# Mutating a nanobody against a bacterial Ig domain-containing protein

The target was a bacterial Ig domain-containing protein from Actinomycetes.

Target sequence: MSRLIEAQPAALNPALPVTLQVGDVLRLAASGGRVREGSSVELLGIFTEGLVGTDGTVLTPLGAPNTVLFRARVPGQSTVDVVTGDPWRSTRSNSVTVVVT

Starting nanobody, numbered sequentially along the chain: EVQLVESGGGLVKPGGSLRLSCAASGRTFSDLFMAWFRQAPGKEREFVSAINMFNGTDYADSVKGRFTISRDNAKNSLYLQMNSLRAEDTAVYYCAAMYYNRGDNYVGFTRYWGQGTLVTVSS

Modelled complex:
């Protein structure tokens, strides 16, 4: 079964990998992202969370897209880069090593 | 490849109102995340308000209740209605847009800025 694993890139220890199982989805709080190295994860996209009410109304967070998703595809290791900070003013790049088992 | 042109700035007395407009071209307007920023002399550019593609809005605390952001996708235009203006609102106001793009292994964004329109609030 797929799990949703959430992380804040700035809170991660860059010396330690994030460990996933095949089929897991990694949610990173970020305004952009890429798979820099490896083929163990795939980028699903960038998203803004929405809530669907019982009347079909979609409520979205204010502001820019804030969620980048990666899916663990096959066992191995990948490196992803994500963009954090204020996308209007200043941003930074965070690297996350992902190990898939 | 997005051009943004602001208009509507001018001189206004404290307590007055002004409506800023921003005409956008170069990309489908409804695909743009739009915002207003301002820069007073000697200060850094600061966030004023933003509106997303679903009309969700956000405001800086200093302008909440006084300023209203809106968009008209049919006219490719962004607006800022500024009421109850104060001297501290004096600044060059900038229209801004953000376009998100995607390839197979990346997602990123490009920012676009207008030239600015001056708003002076003075007795």
């Amino acid at each position: 079964m797929s799990r949703l694993i959430e992380a804040q890139p700035a809170a991660l220890n860059p010396a330690l990998p994030v460990t996933l199982q095949v089929g897991d989805v990694l949610r990173l709080a970020a305004s952009g992202g890429r798979v820099r190295e490896g083929s163990s994860v795939e980028l699903l996209g960038i998203f803004t969370e929405g809530l669907v009410g019982t009347d079909g109304t979609v409520l979205t967070p204010l502001g820019a897209p804030n969620t980048v998703l990666f899916r663990a595809r096959v066992p191995g290791q990948s490196t992803v880069d994500v963009v954090t900070g204020d996308p209007w003013r200043s941003t930074r790049s965070n690297s996350v090593t992902v190990v898939v088992t | 490849e997005v051009q943004l042109v602001e208009s509507g700035g001018g001189l206004v007395k404290p307590g007055g109102s002004l409506r800023l407009s921003c005409a956008a071209s170069g990309r489908t307007f409804s695909d743009l995340f739009m915002a207003w920023f301002r820069q007073a002399p000697g200060k850094e550019r600061e966030f004023v308000s933003a509106i997303n593609m679903f009309n969700g809005t956000d405001y800086a605390d200093s302008v909440k209740g006084r300023f209203t952001i809106s968009r008209d996708n049919a006219k490719n235009s962004l607006y800022l209605q500024m009421n109850s203006l104060r001297a501290e609102d004096t600044a060059v106001y900038y229209c801004a847009a953000m376009y998100y793009n995607r390839g197979d292994n990346y997602v990123g964004f490009t920012r676009y800025w207008g030239q600015g329109t001056l708003v002076t609030v003075s007795s």

All structures and binding effects described here were computed, and none has been tested experimentally.

## F33Y+M98I

F33Y+M98I improved predicted binding over the starting nanobody. In CDR1, Y33 kept the phenylalanine's contacts with target G63 and A64 but exchanged P65 for W88. In CDR3, I98 lay against target P87 and W88, as methionine had. CDR2 also engaged, with N52 hydrogen-bonding to the target's G63 backbone and M53 and F54 meeting target P65 and T48. Neither mutation was tested alone, and the pair became the baseline.

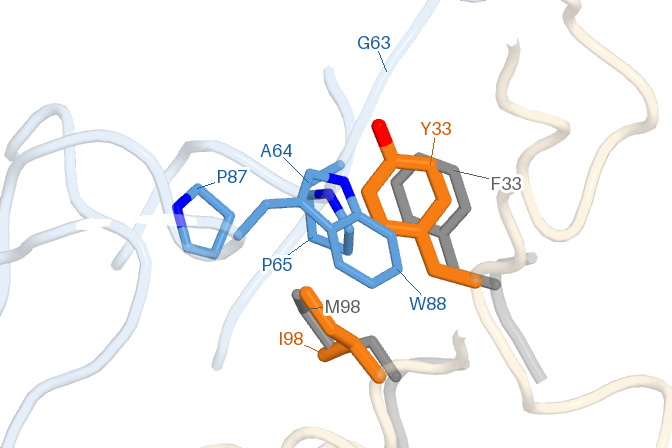
F33Y+M98I near target G63, A64, P65, P87 and W88, with old side chains gray, new ones orange and target residues blue. Only one of the repeated predictions is pictured each time, with dashes for its possible hydrogen bonds; the text counts only contacts that most of the models share.

## I98Y+Y100M

With I98Y+Y100M, the modelled interaction got much weaker. These CDR3 residues had covered target P87, W88, I46 and P65, and the variant could not be placed reliably. Tyrosine may have been too bulky at 98, or the ring at 100 may have been missed.

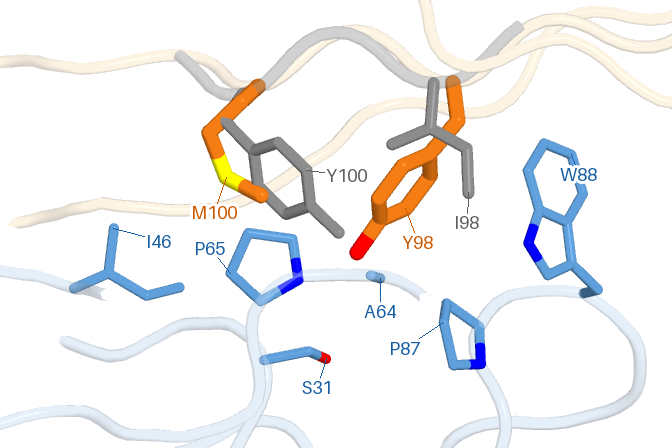
I98Y+Y100M beside target I46, P65, P87 and W88.

## N55G+G108D+R111D

N55G+G108D+R111D was predicted to boost binding and was carried forward. G55 in CDR2 only grazed target T60, and D108 in CDR3 had no consistent partner. D111 stayed against target W88 but lost the arginine's hydrogen bond to the P87 backbone. The benefit may have been indirect, since binder Y33 gained a hydrogen bond to target D86 and another, through its own backbone, to W88.

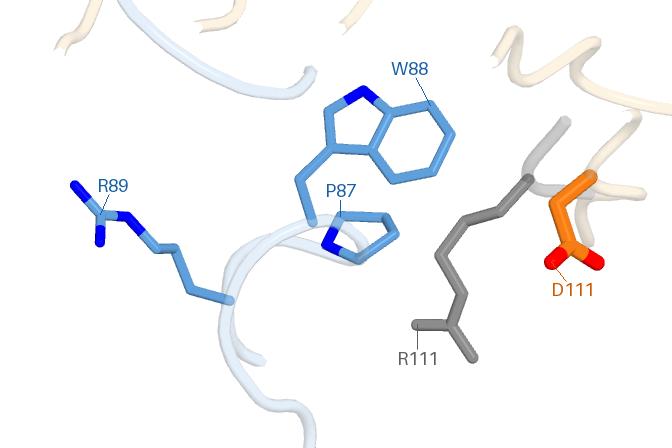
R111D with target P87, W88 and R89.

## Y33D+F54L+I98L

Predicted binding was greatly reduced by Y33D+F54L+I98L. D33 lost the tyrosine's packing and hydrogen bonds, L54 kept target P61 but lost T48, and L98 retained the isoleucine's partners. Replacing a ring with a carboxylate near the target's acidic D86 was a plausible cause, though not isolated.

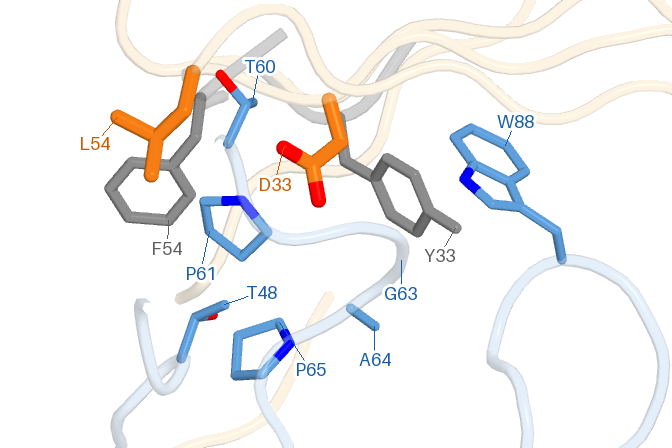
Y33D+F54L among target T48, P61, G63, A64 and W88.

## M34F+G56M

M34F+G56M sharply reduced predicted binding. Binder M34 in CDR1 and G56 in CDR2 had only skimmed the target, and the variant had no dependable pose, so the contacts left the loss unexplained.

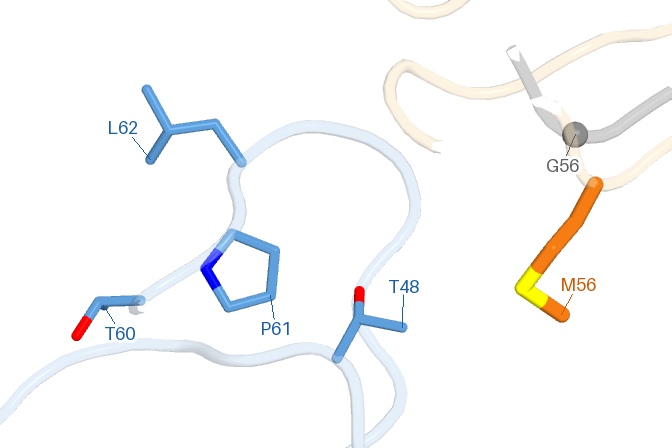
G56M near target T48, T60, P61 and L62.

## N52T+I98L

The modelled interaction became far weaker with N52T+I98L. N52 had hydrogen-bonded to the backbone of target P61 and G63, which the shorter threonine hardly reached. L98 still met target P87 and W88, but binder Y33 lost its hydrogen bonds. Both variants containing L98 fared badly, so it could have contributed despite keeping its contacts.

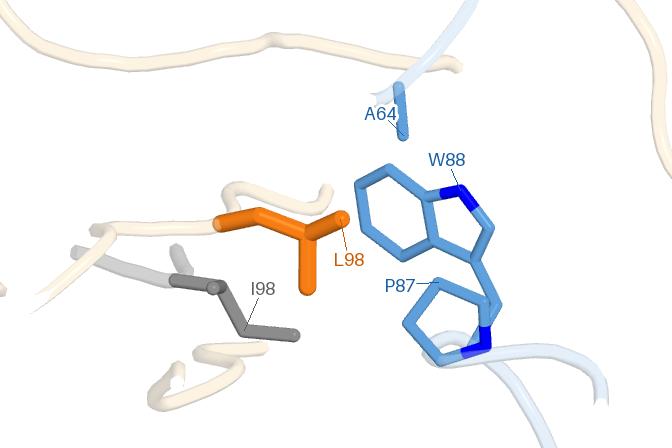
I98L beside target A64, P87 and W88.

## Y100W

Y100W improved predicted binding and joined the baseline. Tyrosine had rested on target I46 and P65. Tryptophan kept both, extended to A64 and P87, and hydrogen-bonded to the S31 backbone. The larger indole apparently covered this nonpolar patch better while offering a donor, outweighing a lost hydrogen bond between binder N105 and target L43.

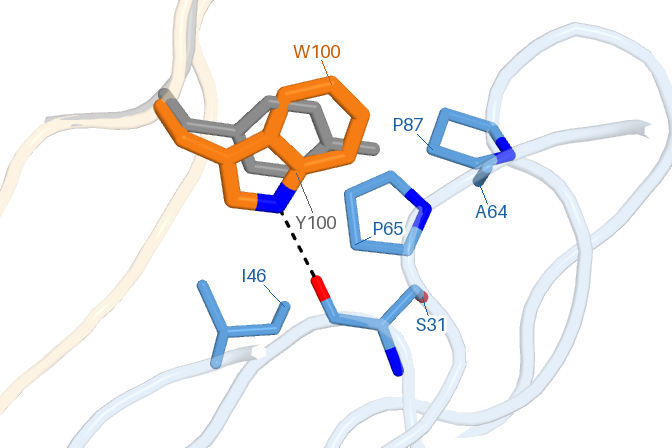
Y100W among target S31, I46, A64, P65 and P87.

## D58R

D58R was predicted to diminish binding severely. This CDR2 aspartate had formed a salt bridge with target R89. Arginine found a new bridge to target D86 but put positive charge beside R89, and binder F47 lost contact with target W88 and R89. Repulsion and disturbed packing probably cost more than the new bridge returned.

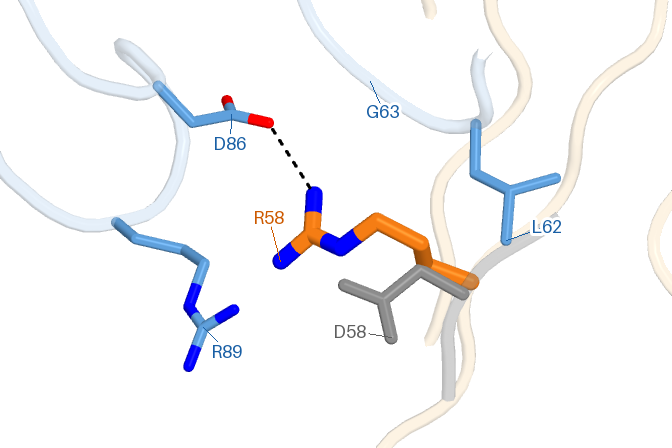
D58R with target L62, G63, D86 and R89.

## F54H

F54H left predicted binding essentially unchanged. Histidine lay against target T48 and P61 just as phenylalanine had, suggesting that either flat ring could serve here. The baseline kept F54.

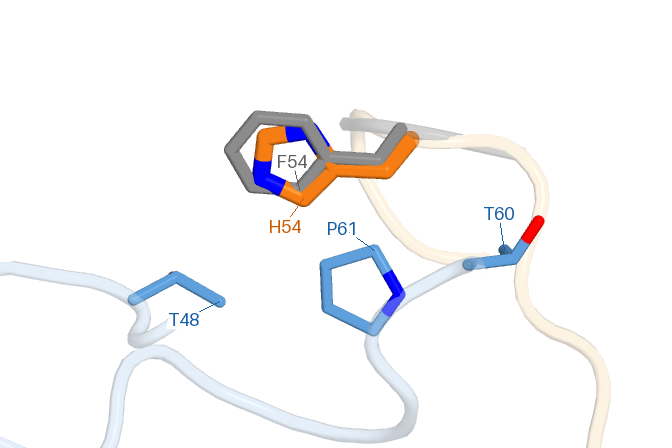
F54H near target T48, T60 and P61.

## N52R+R102L+F109L

After N52R+R102L+F109L, predicted binding was much reduced, and no reliable pose emerged. Binder R102 had made little contact, whereas N52 had bonded to the target backbone and F109 had covered target V83 and P87. The mutations at 52 and 109 were therefore the likelier causes.

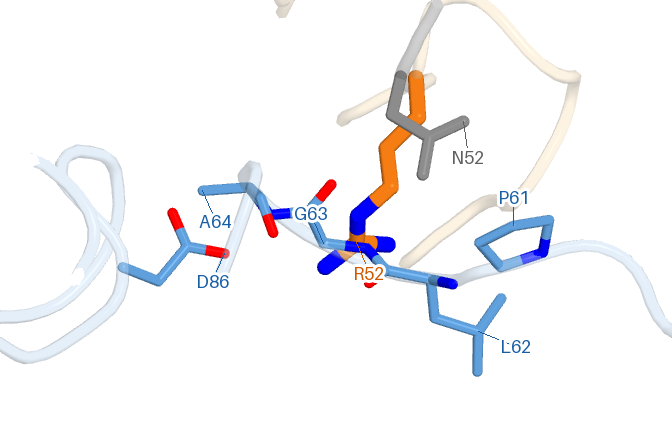
N52R, with the variant overlaid on the baseline pose, near target P61, G63 and D86.

## I98Y+W100I+V107S

I98Y+W100I+V107S made the modelled interaction far weaker, leaving the nanobody's placement uncertain. The variant put a bulky ring at 98, removed the indole at 100, and introduced a small polar residue where V107 had met target L43 and I46. Any of these could have undermined CDR3's hydrophobic packing.

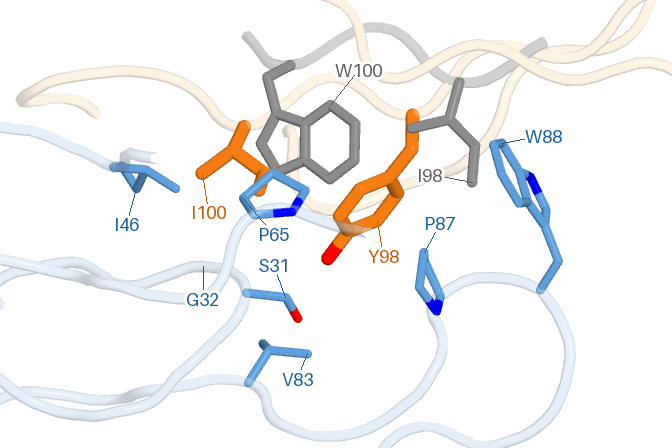
I98Y+W100I among target S31, I46, P65, P87 and W88.

## Y33D+M53R+V107F

Y33D+M53R+V107F was predicted to diminish binding greatly, and no trustworthy pose was found. Charges replaced the Y33 ring near target D86 and the methionine on target P65. Phenylalanine may also have been too large at 107, where the binder's backbone had paired with target G33.

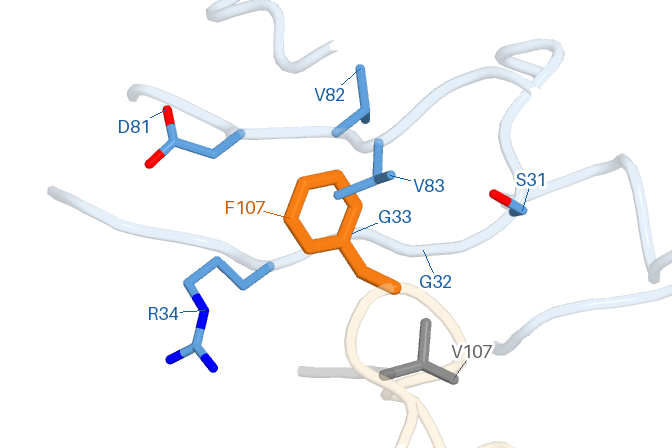
V107F, with the variant overlaid on the baseline pose, near target G32, G33, R34 and V83.

## G56Y+A96K+D104P

With G56Y+A96K+D104P, predicted binding was strongly reduced. Y56 gained contacts with target L62 and G63, while P104 remained peripheral. At the base of CDR3, K96 traded alanine's packing against target W88 for a hydrogen bond to the P87 backbone, and binder Y33 lost its hydrogen bonds. The added contacts apparently could not offset disruption around target W88.

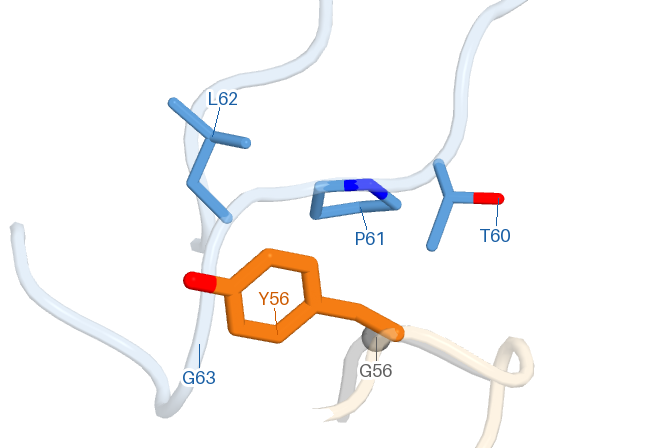
G56Y beside target T60, P61, L62 and G63.

## A35I

A35I alone made the modelled interaction much weaker. This CDR1 position still touched target W88, but binder Y33 lost its bonds to target D86 and W88. Alanine probably left room for the target's tryptophan to settle, and the branched isoleucine took that room away.

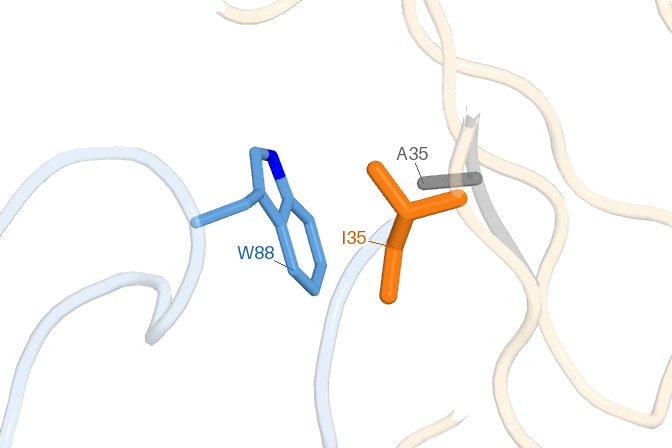
A35I next to target W88.

## V107H+F109P

Predicted binding was sharply reduced with V107H+F109P. H107 touched target R34 and I46 but lost the valine's backbone hydrogen bond to G33 and its contacts with G32 and L43. P109 gave up target V83 and P87. Both backbone pairing and nonpolar cover suffered, and either could have driven the loss.

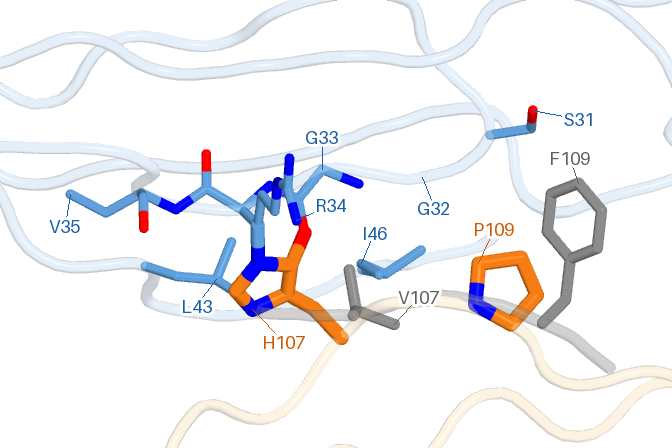
V107H+F109P near target G32, G33, R34, L43 and I46.

## M34Y+V107A

M34Y+V107A greatly weakened the modelled interaction. A107 kept the backbone bond to target G33 but packed only against I46, suggesting that the bond could not substitute for valine's bulk. However, Y34 had no stable target contact and binder D111 came off target W88, so the cause was not isolated.

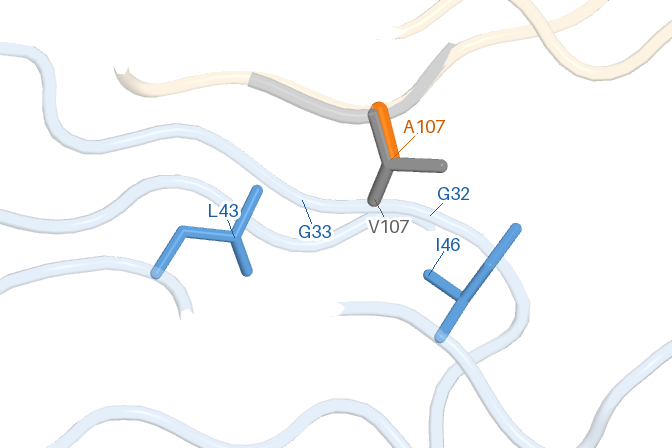
V107A with target G32, G33, L43 and I46.

## A97W

A97W was predicted to diminish binding drastically and gave no reliable pose. This CDR3 alanine had scarcely reached target W88, so lost contacts explained little. The indole may instead have crowded the nanobody's own structure.

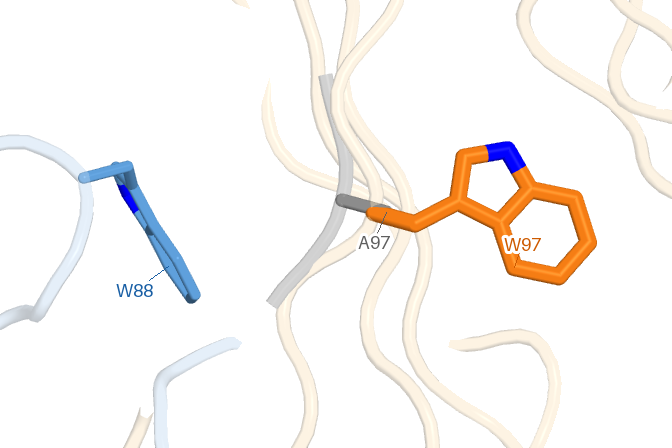
A97W near target W88.

## A50S+A96I+R102W

The modelled interaction got far weaker with A50S+A96I+R102W. S50 in CDR2 made closer contact with target W88, I96 stayed against it, and W102 gained packing on target G45 and I46. Yet binder Y33 lost target D86, and a different hydrogen bond replaced its backbone bond to W88. As with A35I, crowding around that tryptophan was a possible cause.

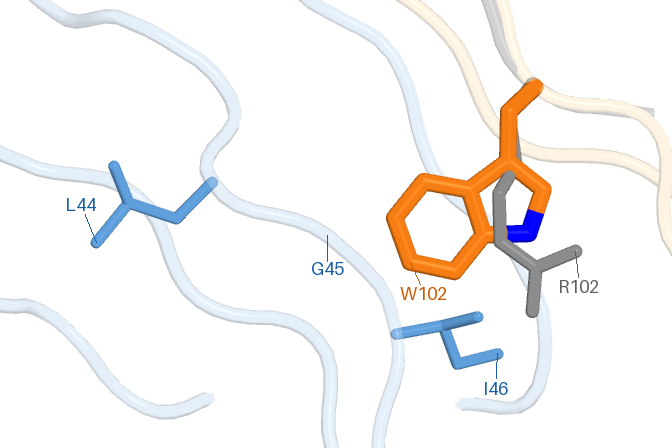
R102W beside target L44, G45 and I46.

## F33Y+N55G+M98I+Y100W+G108D+R111D

The best design combined F33Y+M98I, N55G+G108D+R111D and Y100W, and its predicted binding was greatly improved over the start. Its interface was modelled with confidence and included a salt bridge from binder D108 to target R34.

Final sequence: EVQLVESGGGLVKPGGSLRLSCAASGRTFSDLYMAWFRQAPGKEREFVSAINMFGGTDYADSVKGRFTISRDNAKNSLYLQMNSLRAEDTAVYYCAAIYWNRGDNYVDFTDYWGQGTLVTVSS

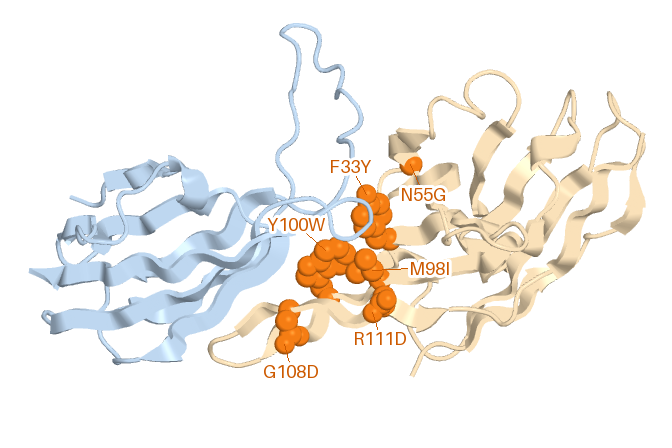
The final complex, with the target pale blue, the binder pale orange and mutated side chains as orange spheres.

The predictions favored a binder that enclosed target W88 without crowding it, using small A35 and A96, hydrophobic I98, and the framework aromatics F37, F47 and W113. Nearby, they favored a tyrosine at 33 bonded to target D86, an acid at 58 facing target R89, and an asparagine at 52 reaching the target backbone. Position 54 accepted phenylalanine or histidine.

In CDR3, the preferred arrangement had tryptophan at 100 across target I46, P65 and P87, valine at 107 paired with the target strand at G33, and phenylalanine at 109 over target V83 and P87. The clearest things to avoid were extra bulk at binder positions 35 and 97 and positive charge at 58. Combined mutations also argued, less directly, against aspartate at 33, larger residues at 96, tyrosine or leucine at 98, and replacing V107.